# Substitutions in a minibinder directed at a TACK-group nucleotidyl transferase domain protein

The starting design is a helical minibinder of 73 residues that lies against its target through helices 1 and 3. The target is a polymerase nucleotidyl transferase domain-containing protein from the TACK group, possibly represented here by a single domain.

Target sequence: MTSSITVESVILFDSYARNQHGEWSDIDVLVISDKFENMNILERFRLMMEYKVGKIQAFAYTYRELVSMVKKGNPLALSALIEGKPLFLSSRVKRLIERAKQNYYRIGRTWHSK

Starting design: SLLAAVVIALKIMLRLNGSEEELDEVFSEEDAREFLKKWKNAKSEDERDRVFDSFLELLGRRVERLAERRAQQ

Modelled complex:
Amino acid sequence: MTSSITVESVILFDSYARNQHGEWSDIDVLVISDKFENMNILERFRLMMEYKVGKIQAFAYTYRELVSMVKKGNPLALSALIEGKPLFLSSRVKRLIERAKQNYYRIGRTWHSK
Amino acid sequence: SLLAAVVIALKIMLRLNGSEEELDEVFSEEDAREFLKKWKNAKSEDERDRVFDSFLELLGRRVERLAERRAQQ
Repeated sequence: MTSSITVESVILFDSYARNQHGEWSDIDVLVISDKFENMNILERFRLMMEYKVGKIQAFAYTYRELVSMVKKGNPLALSALIEGKPLFLSSRVKRLIERAKQNYYRIGRTWHSK
Repeated sequence: SLLAAVVIALKIMLRLNGSEEELDEVFSEEDAREFLKKWKNAKSEDERDRVFDSFLELLGRRVERLAERRAQQ
């Protein structure tokens, strides 16, 4: 295997986590890369804050962290994976999206397991 | 605001994969102008969604090609 793409997936989504008043809220960015395994939480936060513009935020996770978030029903992960618009996706993130859609559904702002 | 989110996503991706100076290769000012023209000219919400989805697909393909090229270096 030669070198692989460093950033595995990027997804634009509405997080709903920031309490918006019934309209399209801020669009946020989910970035998936195993490069984040070498960054502690503060390093990731500082890097993402370099790119913050207005209300737009970026959220950085590894693939394995994303899998765990889906298993726990994390709303940010579910909103991004199920309702987000991908810029590009790896094969394994595509499969994770399909798994999430099979296992969860939303009523209002709350996600429920099937 | 959608265009701003796309630019932020691309900048982060290029920072992690190499250099932000490759941004113009993936997403130029001409690309932005063409997208905004199509977006403004869309006659329905459904057409606007298709315009945006096509735009994301185009940018995603360019990112993939750039990443493949850098992996060969």

Binder helix 1 lays Ala5, Ile8, Ala9, Ile12, Met13 and Leu16 across a largely hydrophobic target surface that includes Ile27, Ile56, Val29, Val31, Met48, Val7 and Phe36. Binder Lys11, Arg15 and Glu20 gather around target Tyr51, while Phe52, Asp53 and Leu56 of helix 3 meet target Lys85.

All structures and effects on binding come from computational prediction, and none has been measured. Each variant is built on, and compared with, the best design so far, called the incumbent.

## Glu64Leu

Binder Glu64, in helix 3, only grazes target Phe88. With leucine here, the variant comes out far behind in the prediction. No reliable binding arrangement emerges, and so marginal an original contact does little to explain the loss.

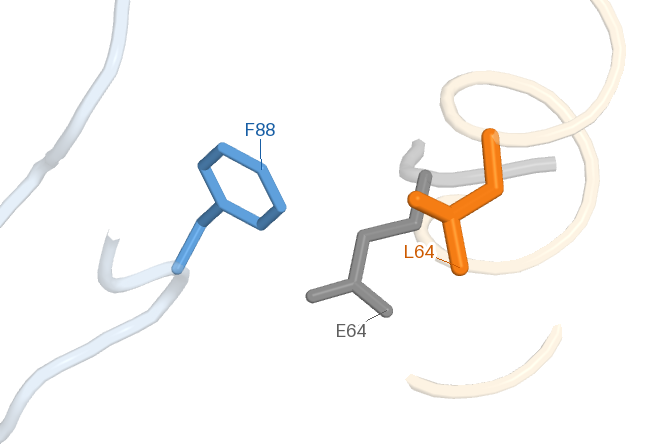
Glu64Leu beside target Phe88, with the old side chain in gray, the new one in orange and target residues in blue. Here and below, any dashes link polar atoms that lie close in one sampled model; the text goes by what most predictions agree on, which may be fewer bonds.

## Leu2Met

Near the start of helix 1, binder Leu2 rests against target Ile27. Methionine leaves the ranking essentially unchanged and is not adopted. It contacts target Trp24 instead, which suggests an even trade of one peripheral hydrophobic contact for another.

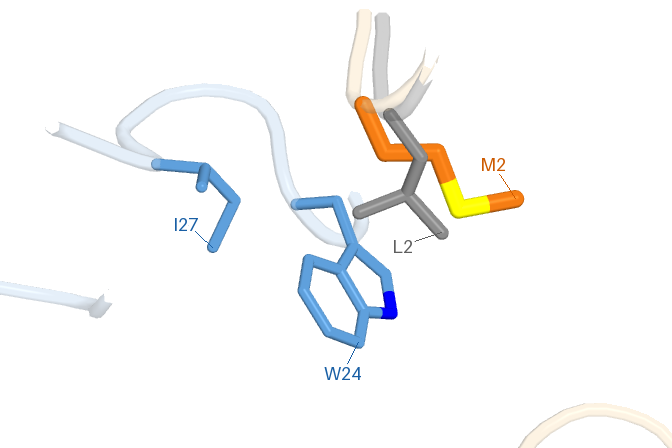
Leu2Met with target Trp24 and Ile27.

## Leu56Phe

Binder Leu56, in helix 3, lies against target Lys85. The phenylalanine variant is disfavored by the calculation and cannot be placed on the target with confidence. The ring preserves hydrophobicity, but its shape may fit this spot less well than that of leucine.

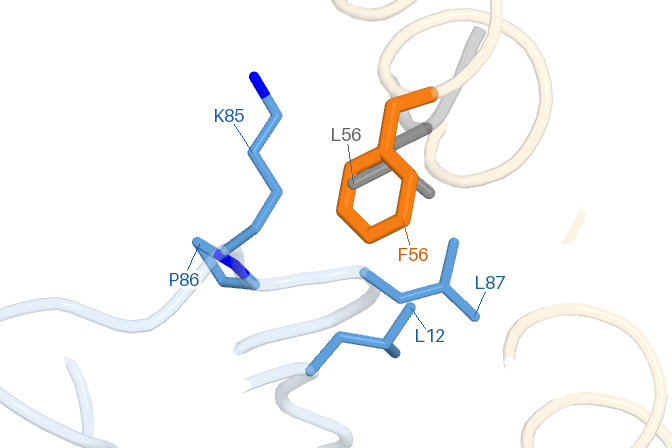
Leu56Phe with target Leu12, Lys85, Pro86 and Leu87.

## Asn17Phe

In helix 1, binder Asn17 hydrogen-bonds to the backbone of target Thr6 and Val7. The predicted effect of phenylalanine is strongly negative, and the pose becomes uncertain. The hydrogen bonds are necessarily lost, and a rigid ring may be too bulky so close to the target's main chain.

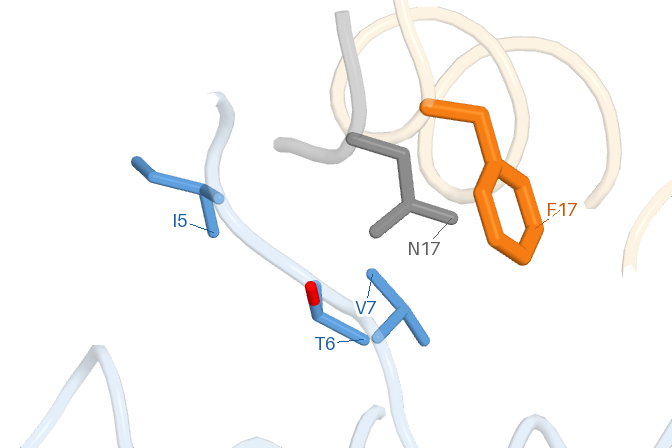
Asn17Phe with target Ile5, Thr6 and Val7.

## Gly60Tyr

Binder Gly60, in helix 3, makes only fleeting contact with target Leu87. Introducing tyrosine gives a variant that ranks lower and has no dependable pose. A large aromatic group plausibly needs more room than the gap between helix and target provides.

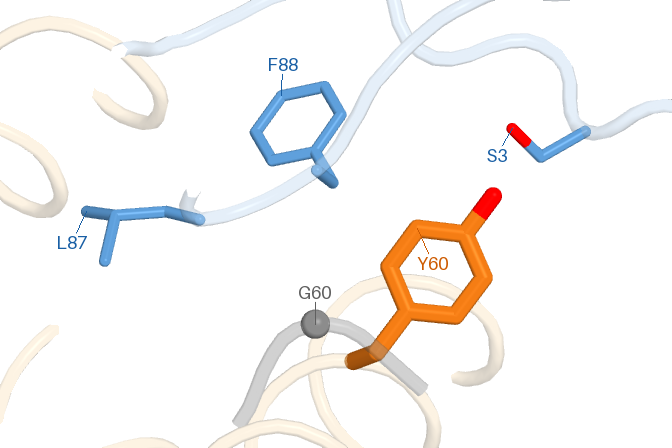
Gly60Tyr with target Ser3, Leu87 and Phe88.

## Lys11Tyr

Binder Lys11, in helix 1, lies along target Tyr51. The tyrosine variant is expected to be a much weaker binder, and its position on the target is unresolved. A flexible lysine may settle against the target's ring in a way that a second, rigid ring cannot.

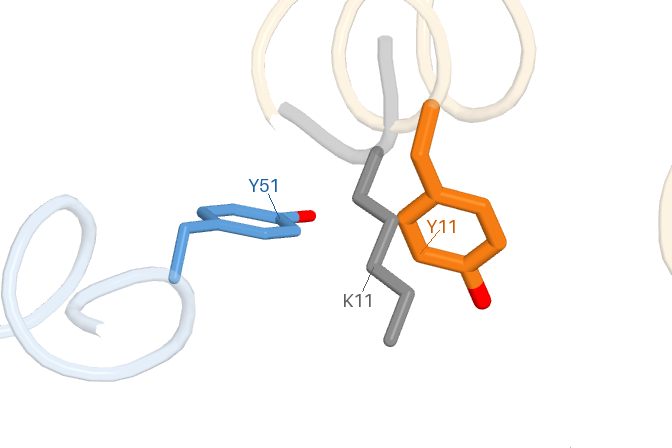
Lys11Tyr with target Tyr51.

## Asn17Ala

Alanine replaces binder Asn17, the hydrogen-bond partner of the target backbone at Thr6 and Val7. This variant ranks far lower, without a trustworthy pose. A methyl group probably reaches too little of the target to compensate for the lost polar contacts.

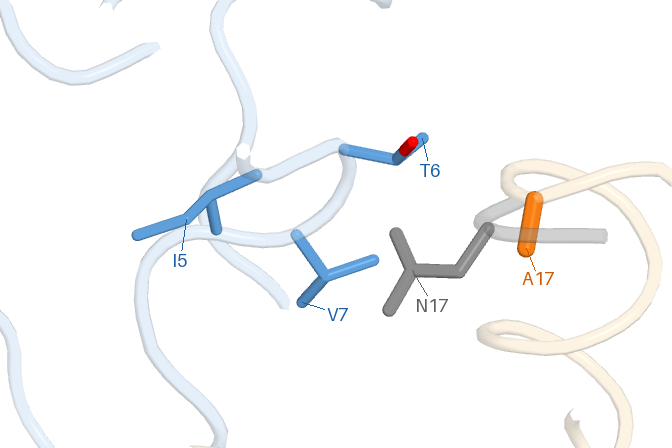
Asn17Ala with target Ile5, Thr6 and Val7.

## Ala9Tyr

Binder Ala9, in the middle of helix 1, sits against target Val29, a strand residue. Tyrosine is heavily disfavored by the calculation, which settles on no clear complex. The helix probably approaches the strand too closely here to admit a ring.

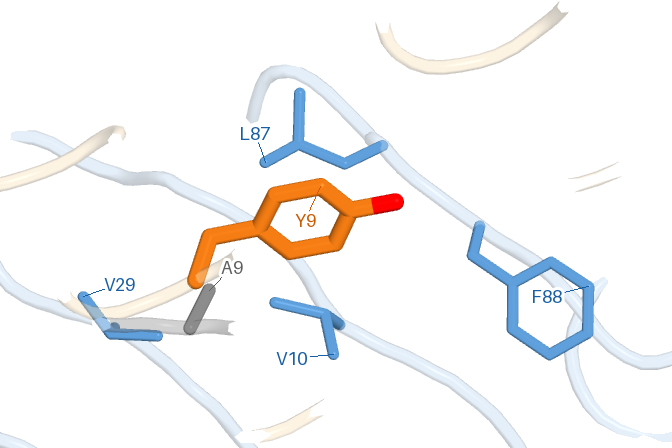
Ala9Tyr with target Val10, Val29, Leu87 and Phe88.

## Leu16Lys

Binder Leu16, in helix 1, nestles against target Val7, Lys35 and Phe36. The lysine variant falls far behind in the prediction and lacks a convincing pose. The likely costs are lost hydrophobic packing and a positive charge placed among nonpolar groups, near the target's own Lys35.

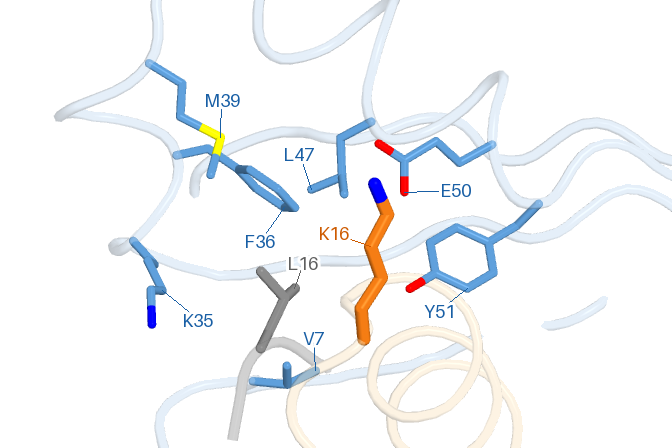
Leu16Lys, overlaid on the earlier design's pose, with target Val7, Lys35, Phe36, Met39, Leu47, Glu50 and Tyr51.

## Asn17Leu

Leucine takes the place of binder Asn17 and its hydrogen bonds to the backbone of target Thr6 and Val7. The variant comes out ahead in the prediction and becomes the incumbent. Leu17 packs against those same target residues, so the hydrogen bonds appear dispensable if suitable packing replaces them. Leucine is close to asparagine in size and branching, and may fill a space for which alanine is too small and phenylalanine too large.

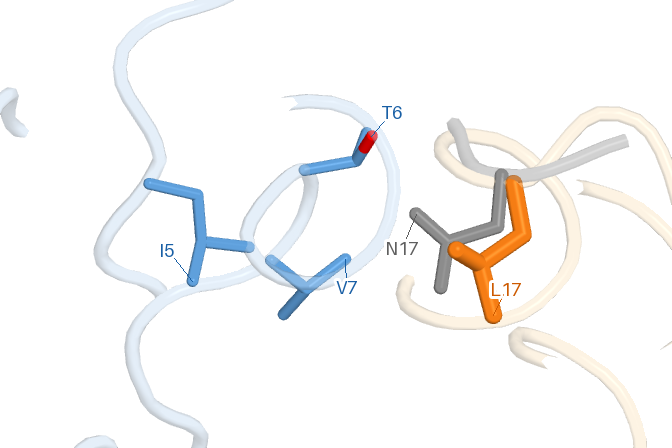
Asn17Leu with target Ile5, Thr6 and Val7.

## Leu56Ile

In the incumbent, which now carries Leu17, binder Leu56 touches target Lys85 and Leu87. Its isomer isoleucine ranks far lower and yields no reliable pose. Isoleucine branches nearer the backbone, which can alter packing and suits a helix less well. Together with the phenylalanine result, this suggests that shape matters here beyond hydrophobicity.

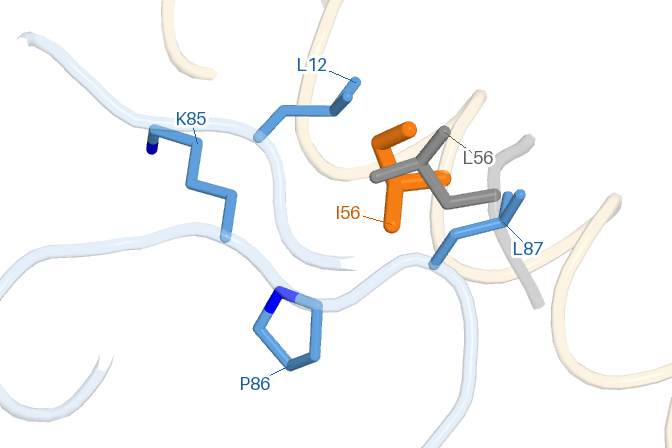
Leu56Ile with target Leu12, Lys85, Pro86 and Leu87.

## Ala9Val

Valine adds modest bulk at binder Ala9, which contacts target Val29. The predicted effect is sharply negative, and no well-defined complex results. Since both valine and tyrosine fare badly, the space probably accepts little more than a methyl group.

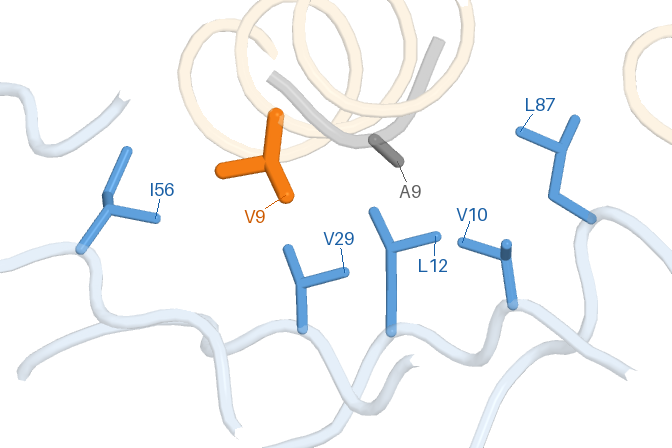
Ala9Val, overlaid on the earlier design's pose, with target Val10, Leu12, Val29, Ile56 and Leu87.

## Glu64Arg

In the incumbent, binder Glu64 now rests against target Phe88. Arginine is favored by the calculation, and this variant, carrying Leu17 and Arg64, becomes the incumbent. Arg64 also contacts Phe88. Its long chain and flat, positive tip may suit an aromatic ring better than a carboxylate does, while remaining compatible with solvent. Leucine also removes the negative charge but ranked far lower, albeit in the Asn17 background, so charge removal alone is an unlikely explanation.

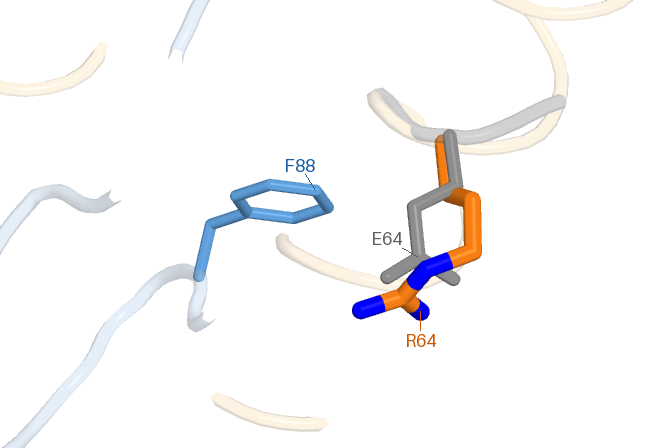
Glu64Arg with target Phe88.

## Phe52Leu

Binder Phe52, in helix 3, lies against target Lys85. With leucine, the design is expected to be a much weaker binder. Leu52 still touches Lys85, and binder Leu56 and Leu59 gain contacts with target Leu87, but these do not compensate. The ring may offer the lysine a broader surface, or a cation–π interaction, that leucine cannot supply.

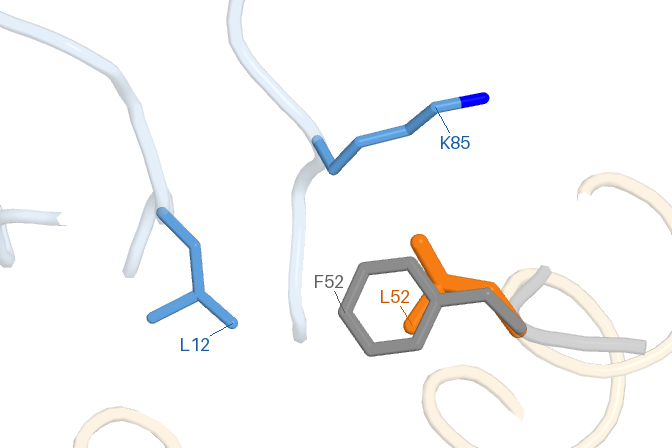
Phe52Leu with target Leu12 and Lys85.

## Glu45Ser

Binder Glu45, in helix 3, has no persistent contact with the target. The predicted effect of serine is neutral, and the incumbent stays. Ser45 makes no lasting contact either, consistent with a position outside the interface.

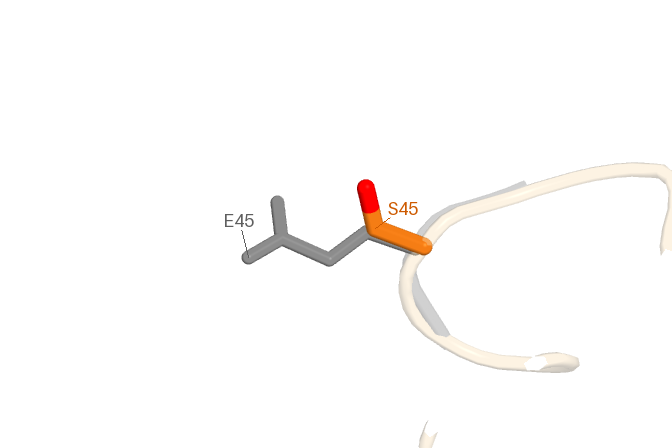
Glu45Ser, with no target residue near enough to be drawn.

## Gly60Ser

Serine adds a small polar side chain at binder Gly60, which brushes target Leu87. The variant ranks about level with the incumbent and is not carried forward. Ser60 hydrogen-bonds to the backbone of Leu87, while binder Arg64 comes close to the like-charged target Lys94, and these effects may cancel. The position seems to have room for serine, though not for tyrosine.

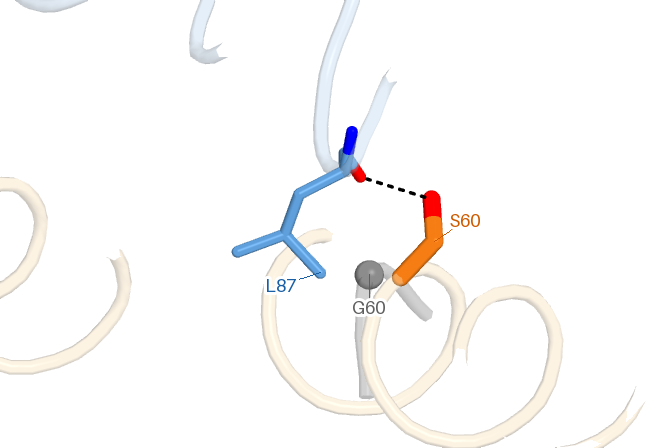
Gly60Ser with target Leu87.

## Leu16Ala

In the incumbent, binder Leu16 contacts target Val7 and Phe36 and forms a backbone hydrogen bond with Lys35. The alanine variant comes out far behind in the prediction, with its placement uncertain. Alanine adds no charge, so this result and that for lysine together point to the loss of leucine's hydrophobic packing.

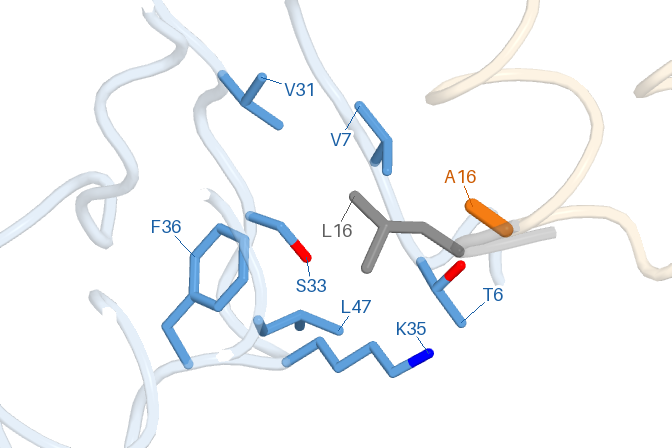
Leu16Ala with target Thr6, Val7, Val31, Ser33, Lys35, Phe36 and Leu47.

## The resulting design

The best design overall is Asn17Leu + Glu64Arg. It ranks far higher than the starting design, and its interface is predicted with confidence.

Final sequence: SLLAAVVIALKIMLRLLGSEEELDEVFSEEDAREFLKKWKNAKSEDERDRVFDSFLELLGRRVRRLAERRAQQ

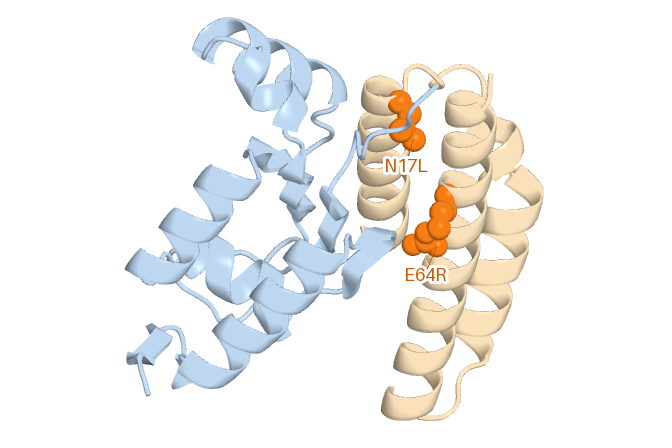
The whole final complex, with the target in pale blue, the binder in pale orange and side chains that differ from the start as orange spheres.

## What the predictions favor against this target

The predictions favor a closely fitted hydrophobic face on binder helix 1. It needs a small residue such as Ala9 against target Val29, Leu16 against target Val7 and Phe36, and a medium-sized aliphatic residue, Leu17, beside target Val7. Binder Ala5, Ile8, Leu10, Ile12 and Met13 complete this face, although they are untested. Around target Tyr51, binder Lys11 is preferred to tyrosine. The untested binder Arg15 and Glu20 hydrogen-bond to Tyr51, and Arg15 also forms a salt bridge with target Glu50.

On binder helix 3, the calculation favors aromatic Phe52 and the particular shape of Leu56 against target Lys85, alongside the untested salt bridge from binder Asp53. It also favors a small residue at binder position 60, and arginine at 64 against target Phe88. Positions 2 and 45 tolerate the substitutions tried, without gain.

The binder changes to avoid are added bulk at position 9, truncation at 16 or 17, lysine at 16, aromatic rings at 11, 17, 56 or 60, isoleucine at 56, and leucine at 52 or 64. Matching the size and shape of each site appears to count for more than adding hydrophobic surface.